# Minibinder design against Helicobacter phosphoribosylglycinamide formyltransferase

The target was phosphoribosylglycinamide formyltransferase from an unclassified Helicobacter.

Target sequence: MKIINLAILFSGNGGNLENIYKKLNSKEFGDIKINFPIAISSKYGAFGITRCSNIGLNCKILDYKENKINYDEKLINILKSYNIDLVILAGFMRILGDSFCSRFKALNIHPSILPLFKGANAIKESYESYMKIAGVSVHYVSNELDSGELIMQDIIYKIDGESLESFEDRIHALEYEIYPKAILKALNCKI

Starting binder sequence: MSEEETLEHAERTFKAQKEALATGADAEEIKEIFADNDVDFDEYMDEDDAEQYTPEQFVENEYYS

The predicted pose of the binder on its target:
């Protein structure tokens, strides 16, 4: 039995964080067991901190505003102490530089069908486009925004007259289904 | 801040985000909503964030993160 240690990095409300933890933590997949020794928030006010407390996930805060100087180095030092095998970005809103990316393999989820609609406005751009489908992409983090190797993608069909709020909810529901599966795929787990 | 104060701050921030999204608040209205919930908007969204996001985008991205 091999223990695989995952860390979750987040900046916000932690919807994907909670979903991933509940579905994967302390579970066995073939001959591996997945543990989450740590989650790290880049912001004091992130509701994901409250989620961590509620679900029993160890959470540290490395606030970006207070730690701008050498932020990546401080983050690396924390993660090294937990023997992290893979880093999961779950709404992490800070850009990680080359030193982090050379030390850790990391996954990210983006709420579009990459390479379409890269950047911060992907859900709204997908919604307002004339395309008939939208979706989500899980990829390895690279030194370029939303450009790493794709692991998994999935789609929804757009609904005529649907509100933006309803569309966003369906995109996030799809994220909740795909992200745990993509993590397992990245770990070469058979489900 | 103590653990309790950190959690209380996160709760107030979450309430402000929900209210802002539910009302379709613009940048000025967002600041008022955050102040009404005892959350300092400039601590929530700093100058580095403002280089990448509008207040409306930032609240939305944080809420759904």
């Amino acid at each position: 039995m091999k223990i695989i240690n995952l860390a979750i990095l987040f900046s916000g409300n932690g919807g994907n964080l909670e979903n991933i933890y509940k579905k994967l933590n302390s579970k066995e997949f073939g001959d591996i067991k997945i543990n989450f020794p740590i989650a790290i928030s880049s912001k004091y006010g992130a509701f994901g901190i409250t989620r961590c407390s509620n679900i029993g996930l160890n959470c540290k805060i490395l606030d970006y505003k207070e730690n701008k100087i050498n932020y990546d180095e401080k983050l690396i030092n924390i993660l090294k102490s937990y023997n992290i095998d893979l880093v999961i970005l779950a709404g992490f809103m800070r850009i990680l530089g080359d030193s982090f990316c050379s030390r850790f393999k990391a996954l990210n989820i983006h709420p579009s069908i990459l390479p379409l609609f890269k950047g911060a406005n992907a859900i709204k751009e997908s919604y307002e486009s004339y395309m008939k489908i939208a979706g989500v992409s899980v990829h390895y983090v690279s030194n370029e925004l939303d450009s790493g190797e794709l692991i998994m993608q999935d789609i929804i069909y757009k609904i005529d007259g649907e509100s933006l709020e309803s569309f966003e909810d369906r995109i996030h529901a799809l994220e909740y289904e795909i992200y745990p599966k993509a993590i397992l795929k990245a770990l070469n787990c058979k489900i | 801040m103590s653990e309790e104060e950190t959690l209380e701050h996160a709760e107030r921030t979450f309430k402000a985000q929900k209210e802002a999204l539910a009302t379709g608040a613009d940048a000025e209205e967002i600041k008022e909503i955050f102040a009404d919930n005892d959350v300092d908007f400039d601590e929530y969204m700093d100058e580095d964030d403002a280089e990448q996001y509008t207040p409306e985008q930032f609240v939305e991205n944080e809420y759904y993160s």

Nothing was tested at the bench, so all structures and effects on binding described here are computational predictions.

## The central loop and helices 1 and 4

The first mutant, with phenylalanine in place of the binder's Tyr44, was predicted to leave binding essentially unchanged. This loop residue hydrogen-bonded to the target's Lys43 through its backbone, which phenylalanine did equally well, so the hydroxyl appeared dispensable. Elsewhere, binder Gln17 lost its hydrogen bond to target Asn13. The starting design remained the parent sequence.

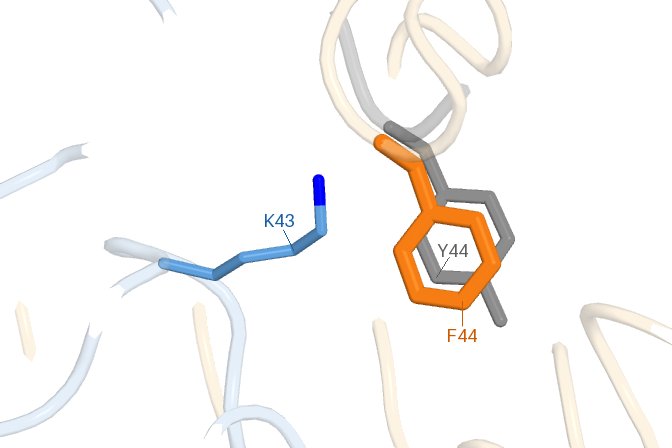
Phenylalanine in place of Tyr44 beside target Lys43, with the old side chain in gray, the new one in orange and target residues in blue. These views use one predicted model apiece and draw its polar contacts as dashes; the discussion ignores those that don't recur across predictions.

Lysines in place of both Phe58 and Glu62, in helix 4, were predicted to diminish binding sharply. Phe58 had rested against the target's Lys43 and Met93, while Glu62 had touched Met93 and shared a backbone hydrogen bond with target Asn13. The mutant could not be placed reliably. Added positive charge near Lys43 and loss of the ring were both plausible causes, and neither mutation was kept.

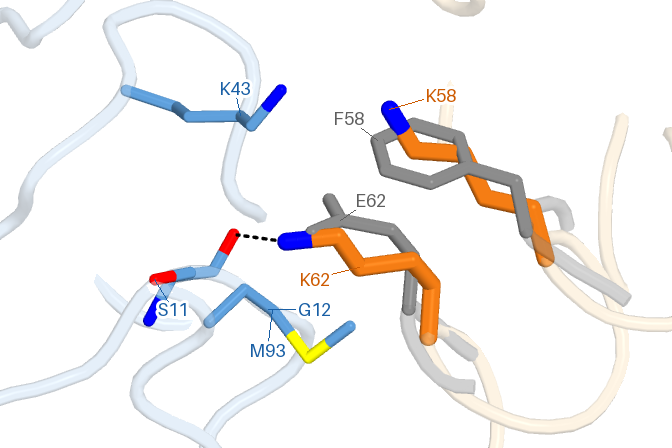
Lysines in place of Phe58 and Glu62, with target Ser11, Gly12, Lys43 and Met93.

Phenylalanines in place of Met1 and Gln17 made no appreciable difference to predicted binding. At the N-terminus, the ring lay against the target's Tyr44 as methionine had. In helix 1, Phe17 gave up the hydrogen bond to target Asn13 and found no lasting partner. Contacts shifted elsewhere, including a new salt bridge from binder Glu43 to target Lys65, but the parent sequence stood.

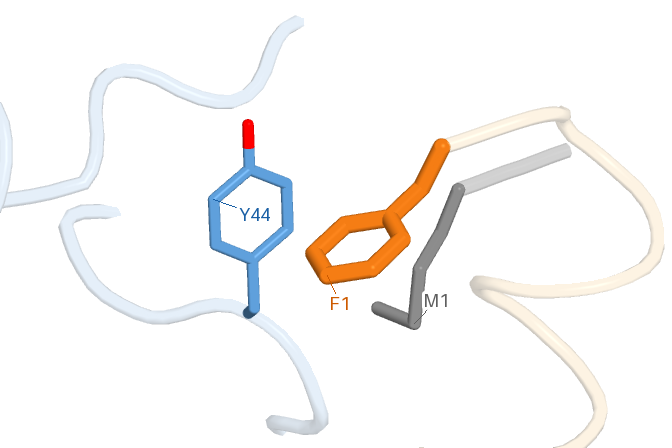
Phenylalanine in place of Met1, next to target Tyr44.

Predicted binding also held steady with arginine in place of Phe14, in helix 1. The phenyl ring had touched the target's Asn13 and Phe47. Arginine kept only the Phe47 contact and brought its positive charge close to target Arg51. The position therefore seemed tolerant, though the mutation was not adopted.

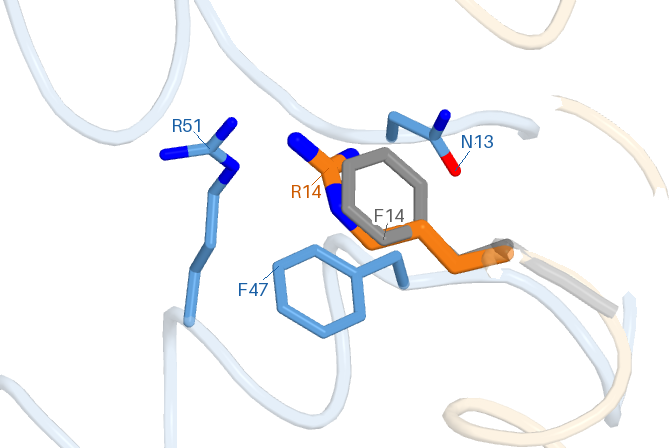
Arginine in place of Phe14, with target Asn13, Phe47 and Arg51.

Glutamate in place of Asn61, in helix 4, was predicted to be neutral for binding and was set aside. Both side chains leaned on the target's Met93, but glutamate, lacking an amide donor, lost the hydrogen bond to the backbone of target Ala120. That bond may have mattered little, or a new contact between binder Ala10 and target Gly45 may have compensated.

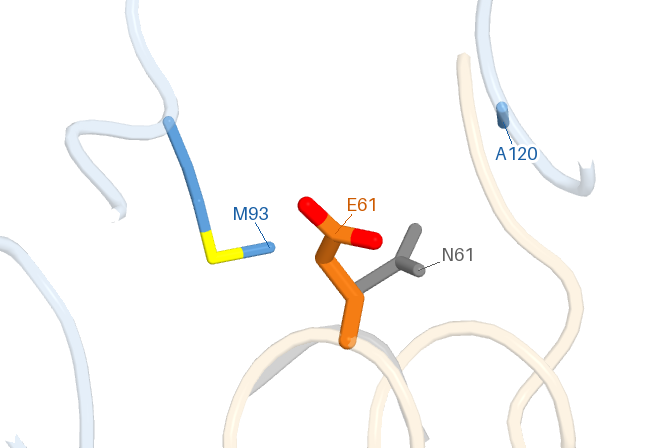
Glutamate in place of Asn61, with target Met93 and Ala120.

A mutant combining valine in place of Glu11 with aspartate in place of Glu62 was predicted to diminish binding. Glu11, in helix 1, had only grazed the target's Phe47 and Thr50, whereas Glu62 had engaged target Asn13 and Met93. Valine is a poor helix former, and aspartate holds its charge nearer the backbone. With no dependable bound arrangement to inspect, the cause stayed open, and both mutations were dropped.

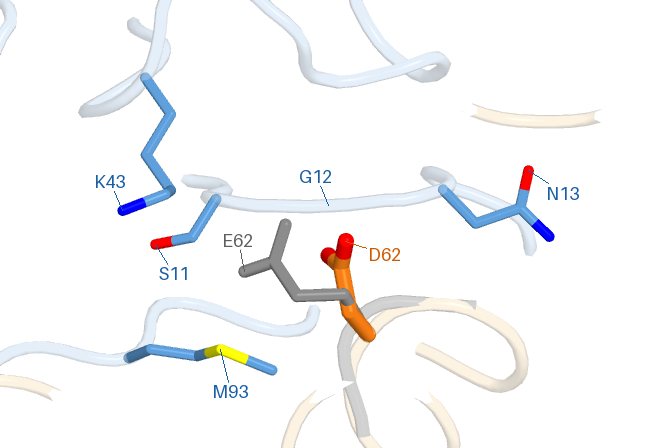
Aspartate in place of Glu62, with target Ser11, Gly12, Asn13, Lys43 and Met93.

Tyrosine in place of Glu62 was predicted to boost binding. The backbone bond to the target's Asn13 survived, and the ring lay against target Ser11 and Lys43 as well as Met93. Binder Tyr44 gained contacts with target Lys43 and Gly45, although binder Phe58 came away from Met93. An uncharged residue may have suited this partly nonpolar site better than a carboxylate. This mutant became the parent sequence.

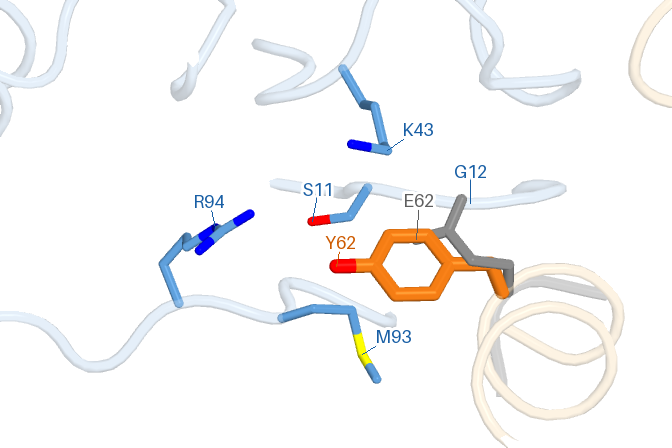
Tyrosine in place of Glu62, with target Ser11, Gly12, Lys43, Met93 and Arg94.

## The surfaces around target Phe47 and Glu168

With leucine in place of Phe14 and lysine in place of Glu60, predicted binding stayed about level. Leucine held on to the target's Phe47 but no longer reached target Asn13. In helix 4, Glu60 had sat close to the like-charged target Glu168, and lysine turned that pairing into a salt bridge. Either the bridge added little or the two mutations offset each other, and neither was retained.

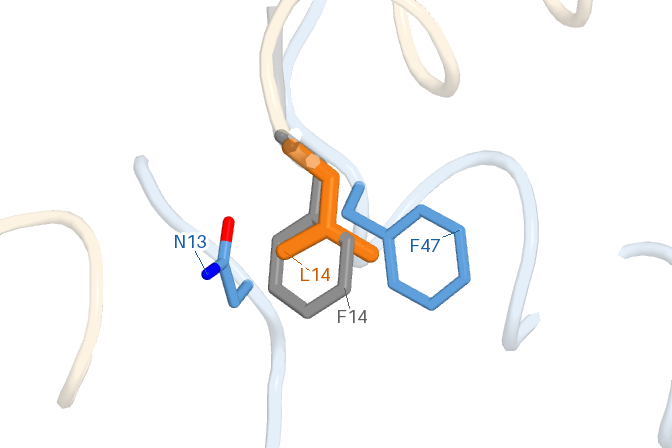
Leucine in place of Phe14, with target Asn13 and Phe47.

Isoleucine in place of Leu7 was predicted neither to boost nor to diminish binding. From helix 1, leucine had spanned the target's Ile49, Thr50 and Ser53, while its isomer reached only Thr50. The wider coverage seemed inessential, but the parent sequence kept its leucine.

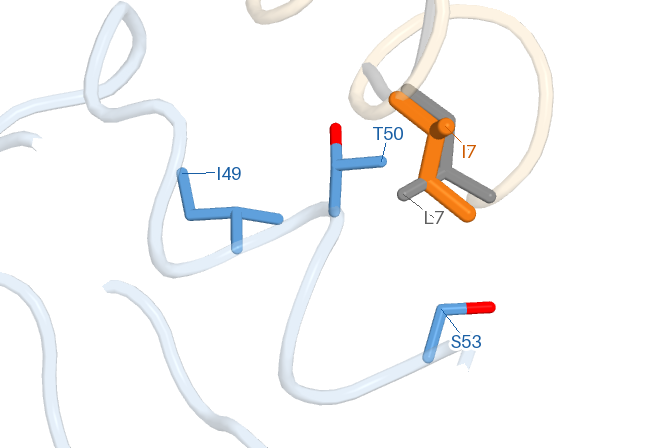
Isoleucine in place of Leu7, with target Ile49, Thr50 and Ser53.

The next mutant carried tyrosine in place of Glu60 and was predicted to boost binding. Where two negative charges had been close together, tyrosine now lay against the target's Glu168 and hydrogen-bonded to it. Lysine had also removed the repulsion, without a net gain in its double mutant, so the broad ring and neutral donor may have offered something more. Tyr60 joined Tyr62 in the parent sequence.

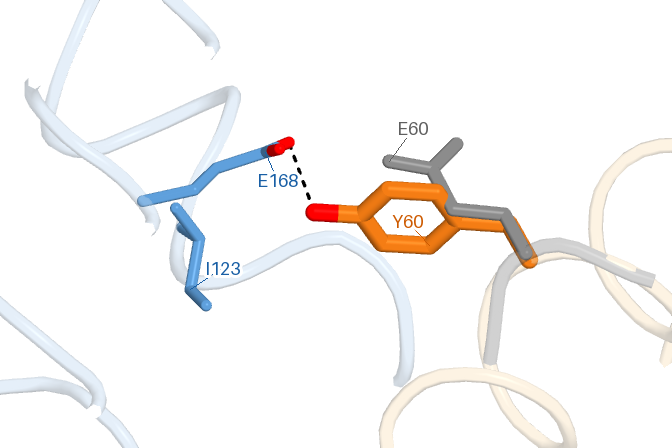
Tyrosine in place of Glu60, with target Ile123 and Glu168.

Glutamine in place of Phe14 left predicted binding much as it was. It preserved the contact with the target's Phe47 and hydrogen-bonded to target Asn13, which the ring had merely touched. Binder Met1 and Thr6 also settled against target Tyr44. The polar bond may simply have made up for the lost aromatic surface, and the mutation was not taken up here.

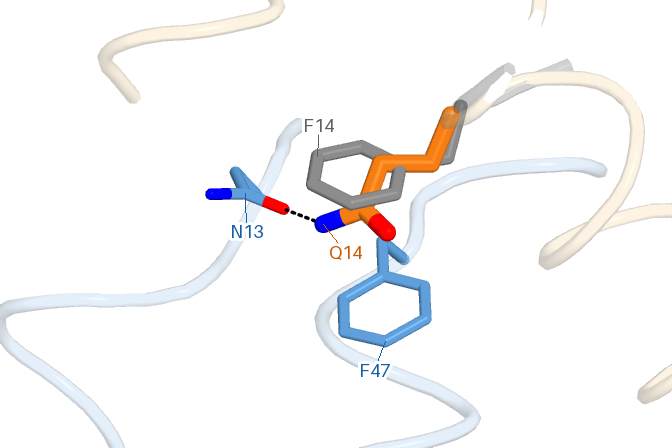
Glutamine in place of Phe14, with target Asn13 and Phe47.

## The region of target Lys43 and Met93, and helix 1

Lysine in place of Tyr62 was predicted to diminish binding and was discarded. It retained tyrosine's contacts with the target's Ser11, Asn13, Lys43 and Met93, and even added a hydrogen bond to the Ser11 backbone. However, binder Tyr44 and Phe58 both stopped packing against target Lys43, although Phe58 regained Met93. A positive charge beside that lysine probably cost more than the new bond returned.

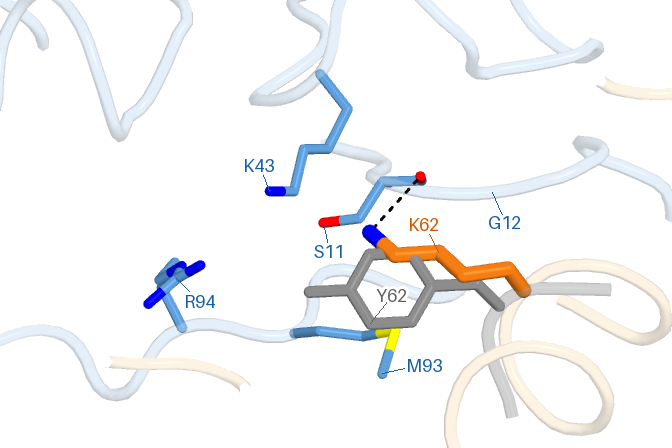
Lysine in place of Tyr62, with target Ser11, Gly12, Lys43, Met93 and Arg94.

No real change in binding was predicted for aspartate in place of Glu11. The shorter acid hydrogen-bonded to the target's Thr50, which glutamate had only brushed. Such a bond at the rim of an interface competes with water, which may explain why it earned nothing. Glu11 stayed.

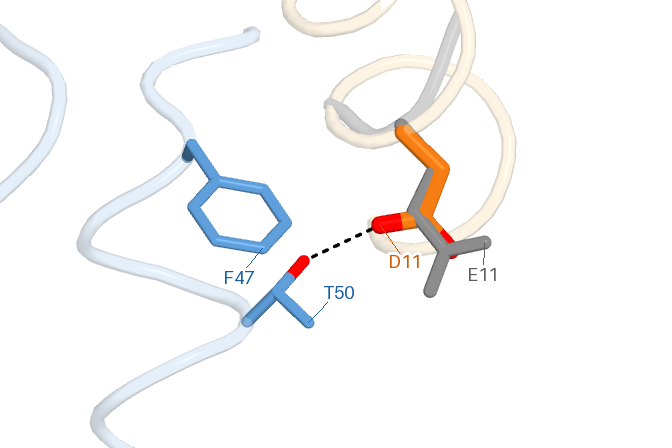
Aspartate in place of Glu11, with target Phe47 and Thr50.

Alanine in place of Tyr62 was predicted to boost binding, and it entered the parent sequence. The ring's contacts with the target's Ser11, Lys43 and Met93 disappeared, leaving just the backbone bond to target Asn13. Meanwhile binder Phe58 returned to Met93, and binder Met1 touched target Tyr44. Tyrosine's earlier advantage over glutamate may thus have owed more to removing charge than to adding bulk. Alanine is also uncharged, favors helices and perhaps left Phe58 more room.

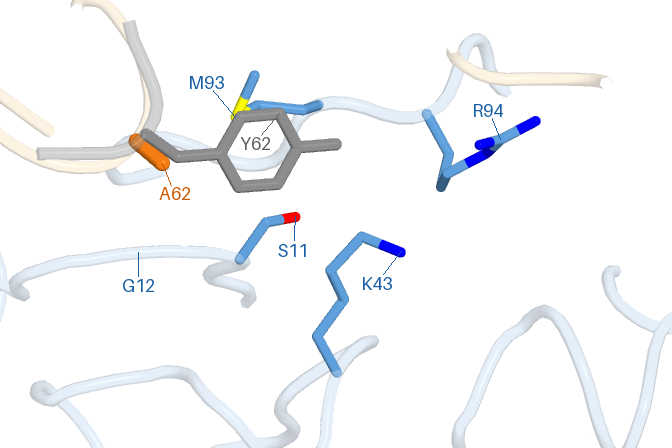
Alanine in place of Tyr62, with target Ser11, Gly12, Lys43, Met93 and Arg94.

## The loops flanking helix 3

A steep fall in binding was predicted for lysine in place of Tyr53. From the loop before helix 4, the tyrosine had covered the target's Met93 and Ala120. Lysine left Met93 and scarcely reached Ala120, suggesting that a flexible, charged chain could not stand in for a ring on this nonpolar patch. Binder Glu11 gained a contact with target Thr50, but the mutant was rejected.

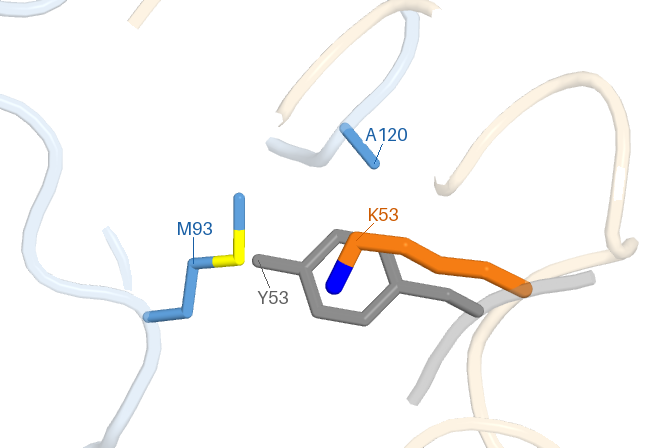
Lysine in place of Tyr53, with target Met93 and Ala120.

Lysine in place of Asp46 was likewise predicted to diminish binding greatly. In the parent sequence, this loop aspartate formed salt bridges with the target's Lys43 and Arg94 and lay against target Lys65. The mutant yielded no trustworthy complex, presumably because reversing the charge turned attraction to this basic cluster into repulsion. Asp46 was retained.

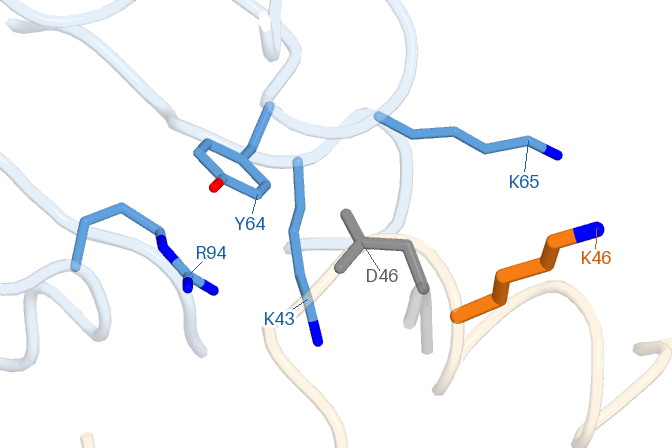
Lysine in place of Asp46, with target Lys43, Tyr64, Lys65 and Arg94.

## Helix 1 and the C-terminus

Together, glutamine in place of Phe14 and lysine in place of Leu21 were predicted to boost binding substantially, and both were carried forward. Gln14 again touched the target's Phe47 and hydrogen-bonded to target Asn13. Further along helix 1, Leu21 had lacked a stable partner, whereas lysine formed a salt bridge with target Glu168. Binder His9 and Ala10 also met target Gly45, and binder Tyr60 reached target Ile123. Glutamine alone had been neutral in an earlier parent sequence, which pointed toward Lys21, but the lysine was never tried by itself.

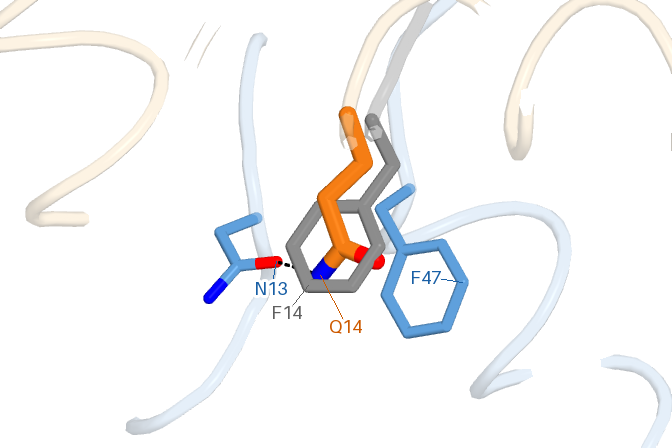
Glutamine in place of Phe14, shown with target Asn13 and Phe47.

Lysine in place of Leu7, paired with glycine in place of Ser65, was predicted to diminish binding. Lys7 kept the target's Thr50 and hydrogen-bonded to target Asn54, but let go of Ile49 and Ser53. At the C-terminus, serine's backbone had bonded to target Gly14 and Gly15, while the more flexible glycine held only Gly14. Binder His9 and Ala10 also left target Gly45. Isoleucine had shed the same Leu7 contacts harmlessly, so the new charge or the looser terminus seemed likelier causes. Neither mutation was kept.

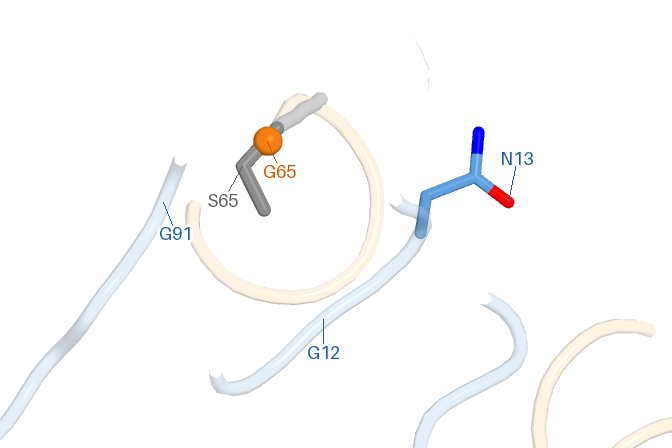
Glycine in place of Ser65, with target Gly12, Asn13 and Gly91.

## The interface as a whole

The best design overall carried Gln14, Lys21, Tyr60 and Ala62. Its complex was modelled with confidence, and it was predicted to bind far better than the starting design.

Final binder sequence: MSEEETLEHAERTQKAQKEAKATGADAEEIKEIFADNDVDFDEYMDEDDAEQYTPEQFVYNAYYS

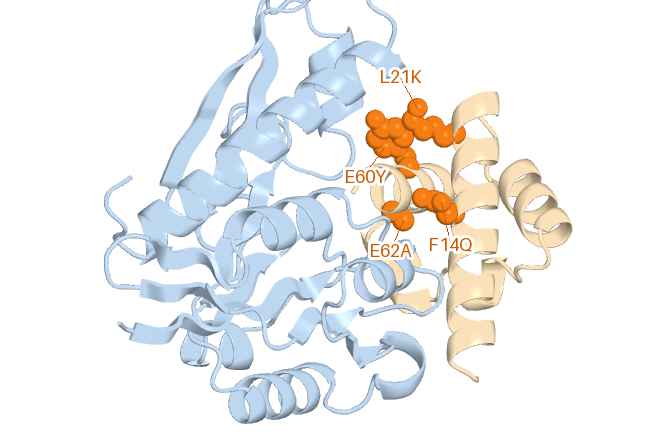
The final complex, with the target in pale blue, the binder in pale orange and side chains that differ from the start as orange spheres.

The predictions favored acidic binder residues facing the target's Lys43 and Arg94, supplied by Asp46 and Asp49, and aromatic cover for target Met93, supplied by Tyr53 and Phe58. Single mutations gave the clearest support for Asp46 and Tyr53. At binder position 62, a small uncharged side chain did best, with the backbone bonded to target Asn13. Around target Glu168, the favored arrangement was a tyrosine donor at binder position 60 and, less certainly, a lysine at 21.

Binder position 14 accepted aromatic, aliphatic and polar side chains, all touching target Phe47, and extra hydrogen bonds from helix 1 did little by themselves. The predictions argued against lysine at binder positions 46, 53 and 62, against glutamate at 60 beside target Glu168, and against assuming that a bulkier side chain with more contacts would bind better.